Scientist: The target is a DUF4031 domain-containing protein from Pseudomonadota: MTVYVDNEQIQWRGKLWCHMVADTLPELHEFAQKLGLRRSWFQDHGQYWHYDITVSKRNMALALGAVPGDKRTIVTCAKKLKEEN

The starting antibody Fv, numbered sequentially along each chain, is: VH: DVQLQESGPSLVKPSQTLSLTCSVTGDSISDGYWSWIRKFPGNRLEYMGYVWGDGTAYYNPSLKSRISITRDTSKNQYYLDLNSVTTEDTATYYCANENFEYWGQGTLVTVSA VL: DIVLTQSPATLSVTPGNSVSLSCRASQSVEKKLHWYQQKSHESPRLLIKYAKKLVSGIPSRFSGSGSGTDFTLSINSVETEDFGMYFCQQDYSDLDTFGGGTKLEIK

Colleague: The structures and outcomes we discuss are all computed predictions, not measurements.

Scientist: The first trial is VH Y50->F/VL D96->E. Is it predicted to bind more tightly or more loosely than the start?

Colleague: More loosely, so the start remains our template, the best design so far. VH F50 still lies against target R13 but lacks the hydroxyl that hydrogen-bonded to its backbone. VL E96 keeps the salt bridge to R13 and adds packing, while VH E98 loses its bridge to target R38. Either mutation could be responsible.

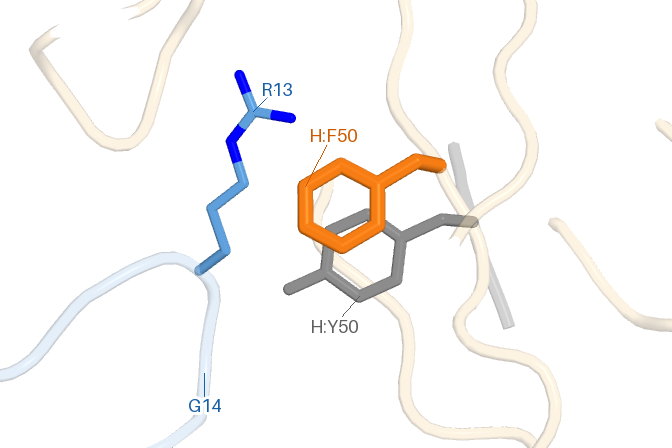
VH Y50->F beside target R13 and G14, with the old side chain gray, the new one orange and target residues blue. In every panel, a dashed line is a polar contact in that particular model; the discussion ignores those that don't recur across predictions.

Scientist: Does VL Y92->L, in CDR-L3, reduce predicted affinity?

Colleague: No, it seems to increase, and this becomes the template. Tyrosine and leucine both only graze target W12. Elsewhere, VH T56 gains a hydrogen bond to target K15 and VL Y50 loses one to target Q43, so the contacts offer no clear explanation.

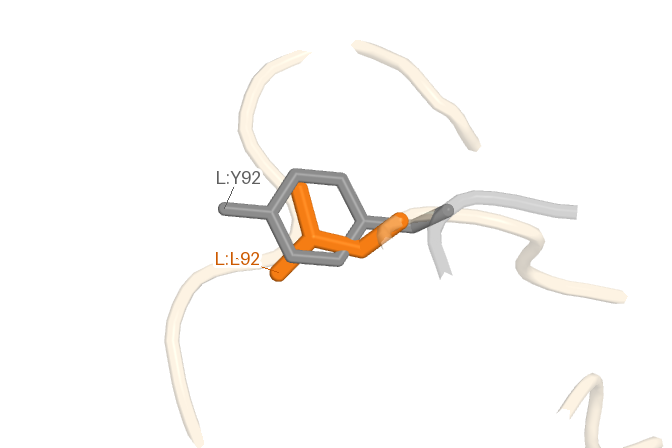
VL Y92->L, with no target residue near enough to be drawn.

Scientist: Would you call VH E98->N, in CDR-H3, beneficial, detrimental or neutral?

Colleague: Detrimental, by prediction. The glutamate packs against target R38, forms a salt bridge with it, and hydrogen-bonds to target S40 and W41. Asparagine, shorter and uncharged, merely brushes W41. VH D31 picks up a bridge to R38, apparently too little to compensate.

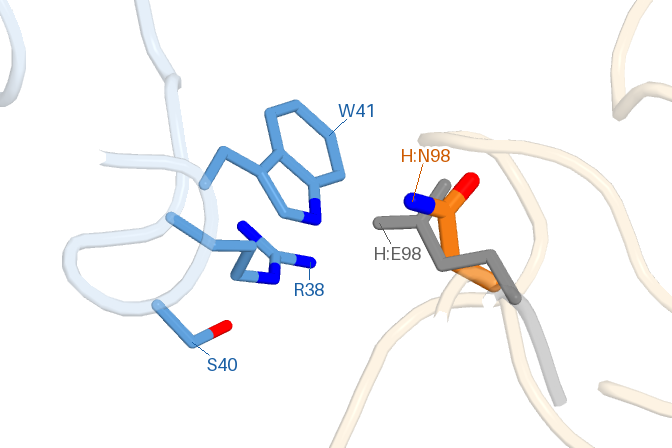
VH E98->N with target R38, S40 and W41.

Scientist: Is VL D96->E alone, in CDR-L3, a tighter or looser binder than the template?

Colleague: Looser, in the model. The salt bridge to target R13 survives, with added packing. However, the backbone of VL D91 switches its hydrogen bond from target W12 to R13, and the backbone of VL D94 loses its bond to R13. The extra methylene probably disturbs the loop's fit, even with the charge conserved.

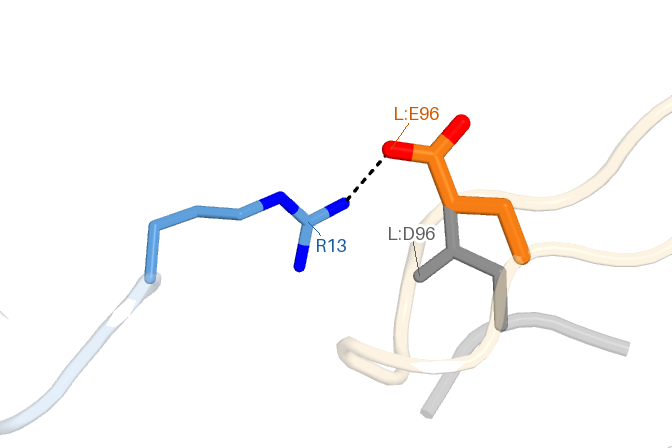
VL D96->E next to target R13.

Scientist: Does VH Y33->E/W52->E lower the computed affinity?

Colleague: Yes, it seems to fall sharply, and no reliable bound structure emerges. In the template, VH Y33 in CDR-H1 rests against target W12 and R13. VH W52 in CDR-H2 contacts target K15, W17 and W41 and hydrogen-bonds to the R13 backbone. Glutamates might seem to suit those basic residues, but probably cannot replace the rings' broad surfaces. This trial cannot separate the two mutations.

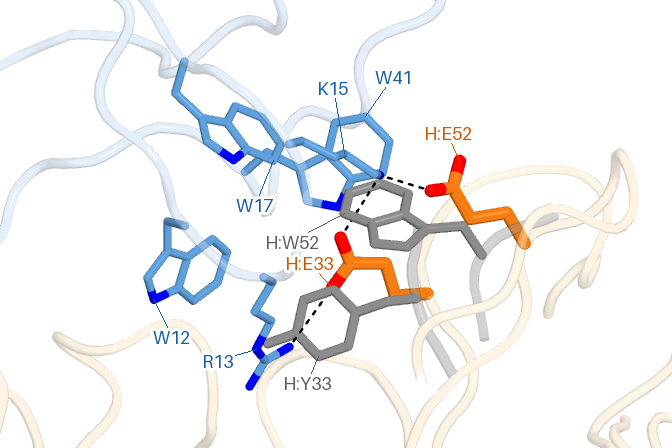
VH Y33->E/W52->E among target W12, R13, K15, W17 and W41.

Scientist: Which label fits VL D96->Y: beneficial, detrimental or neutral?

Colleague: Strongly detrimental in the prediction, which cannot place the antibody with any certainty. Tyrosine removes the charge that pairs with target R13 and adds bulk. Since glutamate also fares worse, this position seems to need both negative charge and a short side chain.

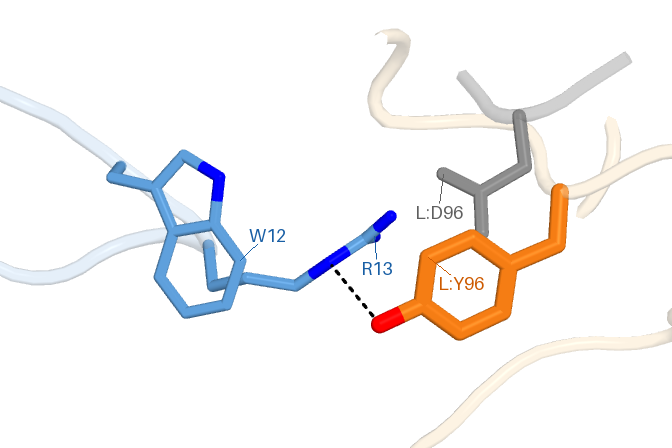
VL D96->Y near target W12 and R13.

Scientist: And VH D54->S, in CDR-H2: tighter or looser?

Colleague: Much looser, as modelled, with no dependable binding arrangement. The aspartate forms a salt bridge with target K15. Serine is small and polar but uncharged, which suggests that polarity alone is insufficient here.

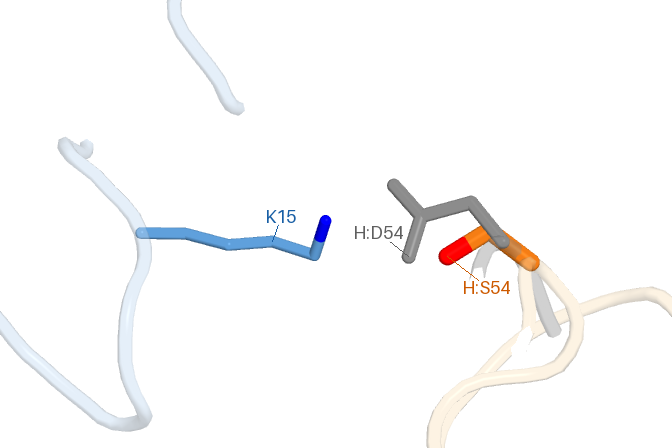
VH D54->S beside target K15.

Scientist: Does VL K32->R, in CDR-L1, cost any predicted affinity?

Colleague: No, affinity seems to rise, and the mutation joins the template. Lysine hardly reaches target W12, whereas arginine packs against it. Its flat, positively charged guanidinium group suits an aromatic ring, which may explain the gain despite a lost hydrogen bond between the VL D94 backbone and target R13.

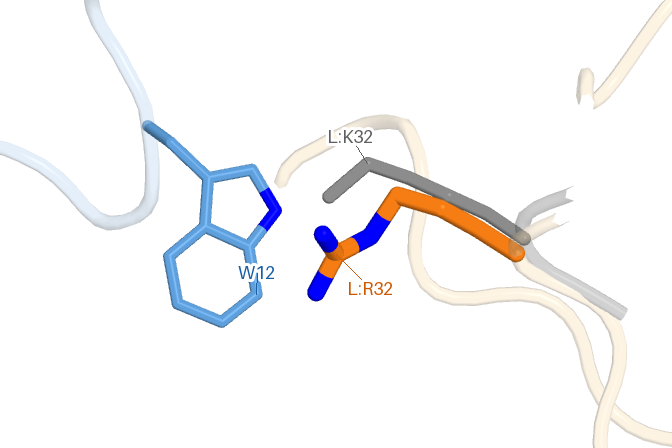
VL K32->R alongside target W12.

Scientist: Is VH D54->L/VL D96->E beneficial, detrimental or neutral?

Colleague: It is predicted to be highly detrimental, and the complex is too uncertain to read. Leucine cannot form the salt bridge to target K15, and glutamate lengthens the partner of target R13. Earlier single mutations at both positions were unfavorable, so both may contribute.

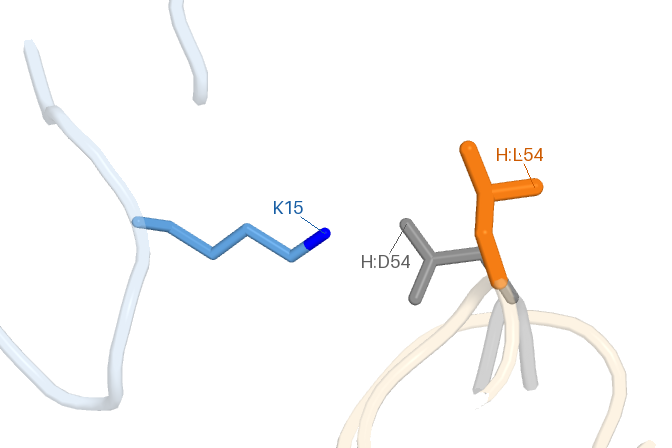
VH D54->L near target K15, with the variant superimposed on the earlier design's pose.

Scientist: Does VH Y33->D make a tighter or a looser binder?

Colleague: A far looser one is predicted, without a trustworthy pose. A short carboxylate replaces the ring lying against target W12 and R13. With VH W52 intact this time, the result suggests that aromatic packing at VH 33 matters more than an extra charge near R13.

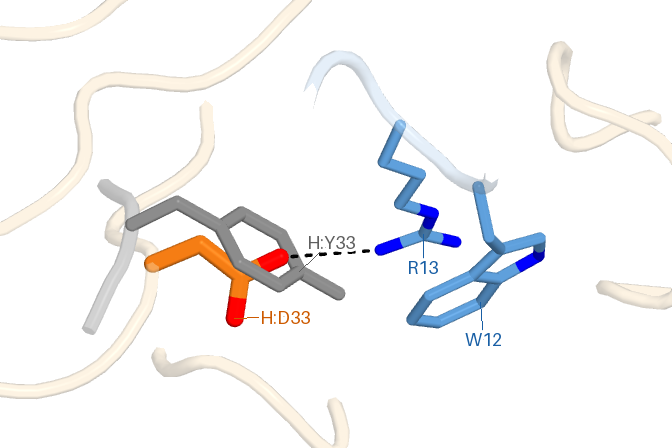
VH Y33->D with target W12 and R13.

Scientist: Does VH A57->I/N99->I weaken the modelled binding?

Colleague: No, affinity seems steady, and the template stays as it is. VH 57 in CDR-H2 has no consistent target contact with either side chain, and VH 99 in CDR-H3 only skims target S40 before and after. VL Y50 regains its hydrogen bond to target Q43, but the added hydrophobic surface seems to find little to cover.

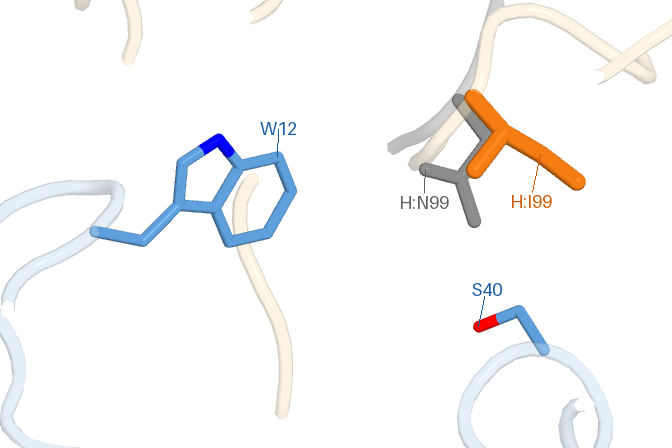
VH N99->I near target W12 and S40.

Scientist: How would you label VH W52->L/VL R32->Y?

Colleague: Severely detrimental, according to the prediction, which yields no convincing complex. Leucine lacks the breadth of the indole that spans target K15, W17 and W41, and cannot donate a side-chain hydrogen bond to the R13 backbone. Tyrosine removes the positive charge beside target W12. Their separate effects are unresolved.

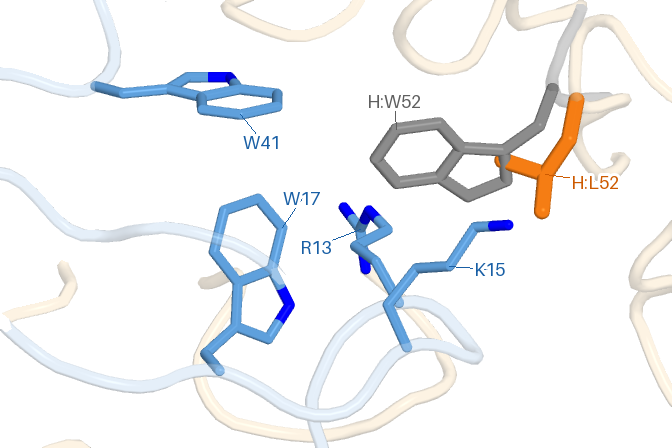
VH W52->L overlaid on the earlier design's pose, with target R13, K15, W17 and W41.

Scientist: Is VH W52->Q by itself tighter or looser?

Colleague: Far looser in the prediction, again with no well-defined pose. Glutamine can donate a hydrogen bond, as tryptophan does to the target R13 backbone, but has no ring to lay against K15, W17 and W41. I infer that the large aromatic surface is important.

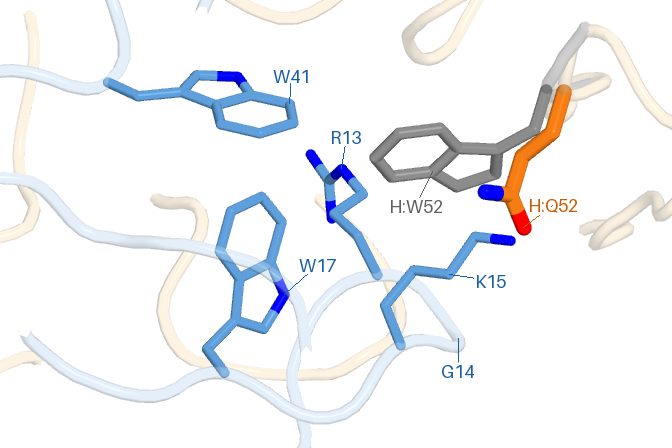
VH W52->Q overlaid on the earlier design's pose, with target R13, G14, K15, W17 and W41.

Scientist: Does VL R32->E reduce the expected affinity?

Colleague: Yes, it seems to drop steeply. Packing against target W12 disappears, and glutamate makes only a glancing contact with target H45. Target R13 also loses a hydrogen bond from the VL S93 backbone and a salt bridge with VL D94. A carboxylate is a poor partner for an electron-rich indole face, and may also unsettle the acidic CDR-L3.

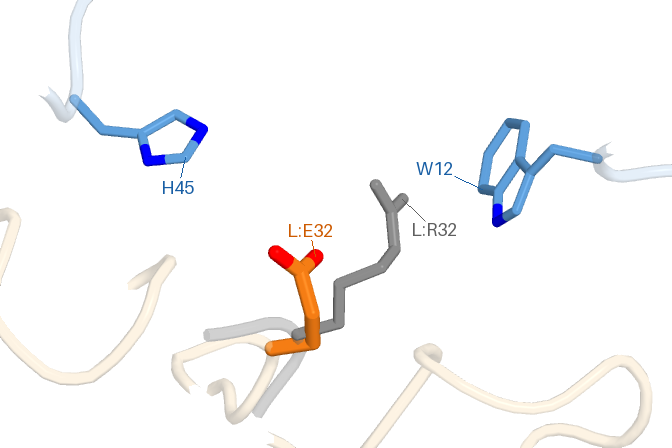
VL R32->E with target W12 and H45.

Scientist: Beneficial, detrimental or neutral for VH Y50->I, in CDR-H2?

Colleague: Very detrimental, as computed. Isoleucine still packs against target R13 but loses the template's hydrogen bonds to the backbone of R13 and G14. VH Y33 and Y58 gain contacts with R13, while VH W52, VH E98 and VL R32 lose packing on target W41, R38 and W12, respectively. As the phenylalanine variant hinted, the hydroxyl may help hold the interface in register.

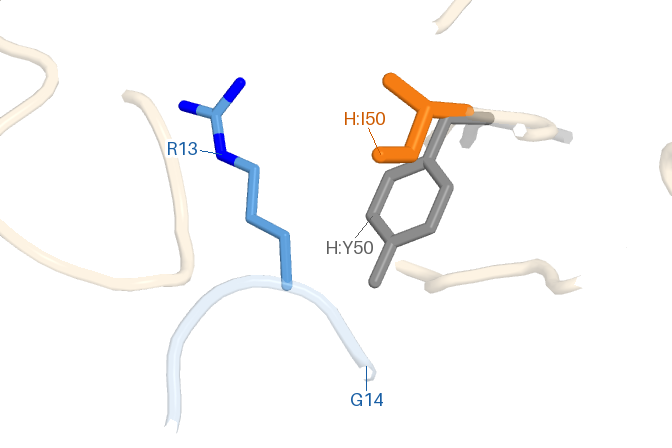
VH Y50->I beside target R13 and G14.

Scientist: Is VH Y33->W/N99->H tighter or looser than the template?

Colleague: Tighter, by prediction, so both mutations are carried forward. VH W33 keeps the packing against target W12 and R13 and extends it to W17. VH H99 only lightly touches target W12 and S40. VH D31 gains a salt bridge to target K57 and loses a backbone hydrogen bond to R38. The larger ring is a plausible reason, but neither mutation is tested alone.

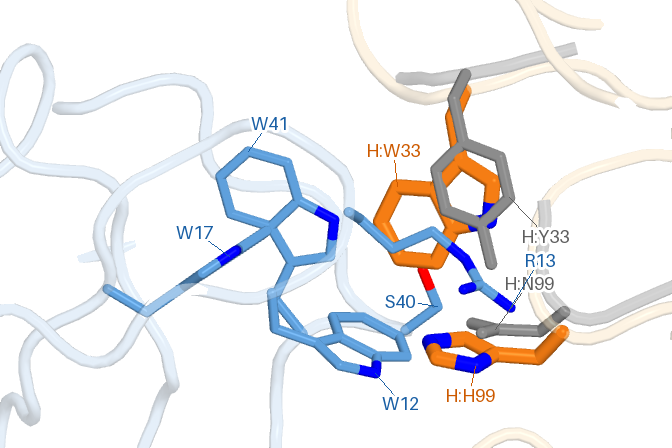
VH Y33->W/N99->H among target W12, R13, W17, S40 and W41.

Scientist: Does VH Y50->W/E98->L lower predicted affinity?

Colleague: Yes, it seems to fall greatly, leaving no credible bound arrangement. Tryptophan adds bulk and removes the hydroxyl that bonds to the backbone of target R13 and G14. Leucine cannot supply glutamate's salt bridge to target R38 or its hydrogen bonds to S40 and W41. Either loss could matter.

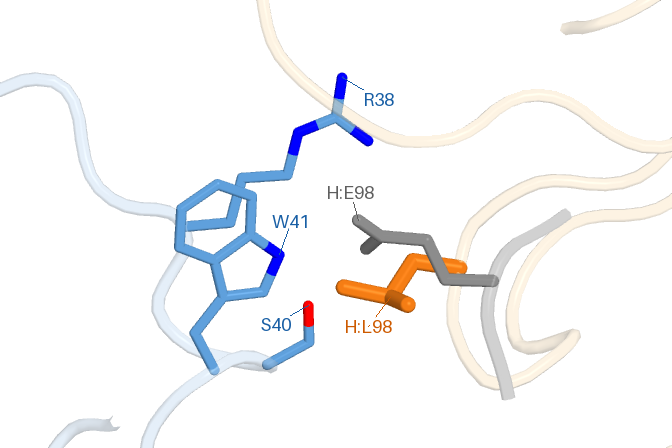
VH E98->L with target R38, S40 and W41.

Scientist: Which design is best overall?

Colleague: The one carrying VH Y33->W/N99->H and VL K32->R/Y92->L. It is predicted to bind far better than the start, though its modelled interface is only moderately certain.

Its sequence is: VH: DVQLQESGPSLVKPSQTLSLTCSVTGDSISDGWWSWIRKFPGNRLEYMGYVWGDGTAYYNPSLKSRISITRDTSKNQYYLDLNSVTTEDTATYYCANEHFEYWGQGTLVTVSA VL: DIVLTQSPATLSVTPGNSVSLSCRASQSVEKRLHWYQQKSHESPRLLIKYAKKLVSGIPSRFSGSGSGTDFTLSINSVETEDFGMYFCQQDLSDLDTFGGGTKLEIK

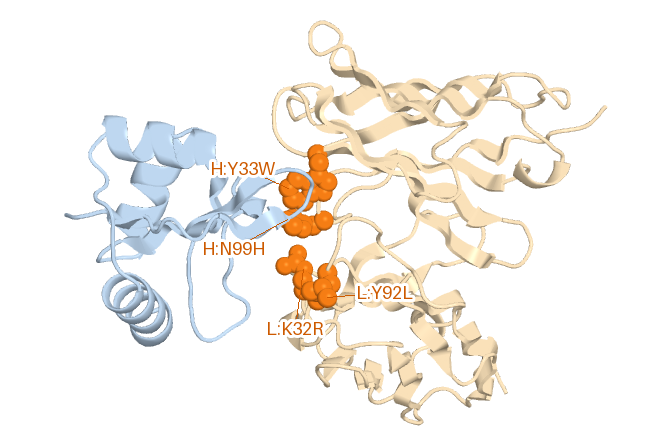
The final complex, with the target pale blue, the binder pale orange and side chains that differ from the start as orange spheres.

Scientist: What does this target want from a binder?

Colleague: The predictions favor aromatic surfaces around target W12, R13, W17 and W41. That means tryptophan at VH 52, a large ring at VH 33, and tyrosine at VH 50, whose hydroxyl reaches the target backbone. Arginine is preferred at VL 32, against target W12.

They also favor specific acids for the target's basic residues: aspartate at VL 96 for R13, aspartate at VH 54 for K15, and glutamate at VH 98 for R38, which also bonds to S40 and W41. VL 92 prefers leucine to tyrosine for unclear reasons, and VH 57 and 99 appear tolerant.

On these predictions, avoid replacing the key rings with smaller or acidic side chains, neutralizing those acids, lengthening VL D96 or placing a negative charge at VL 32.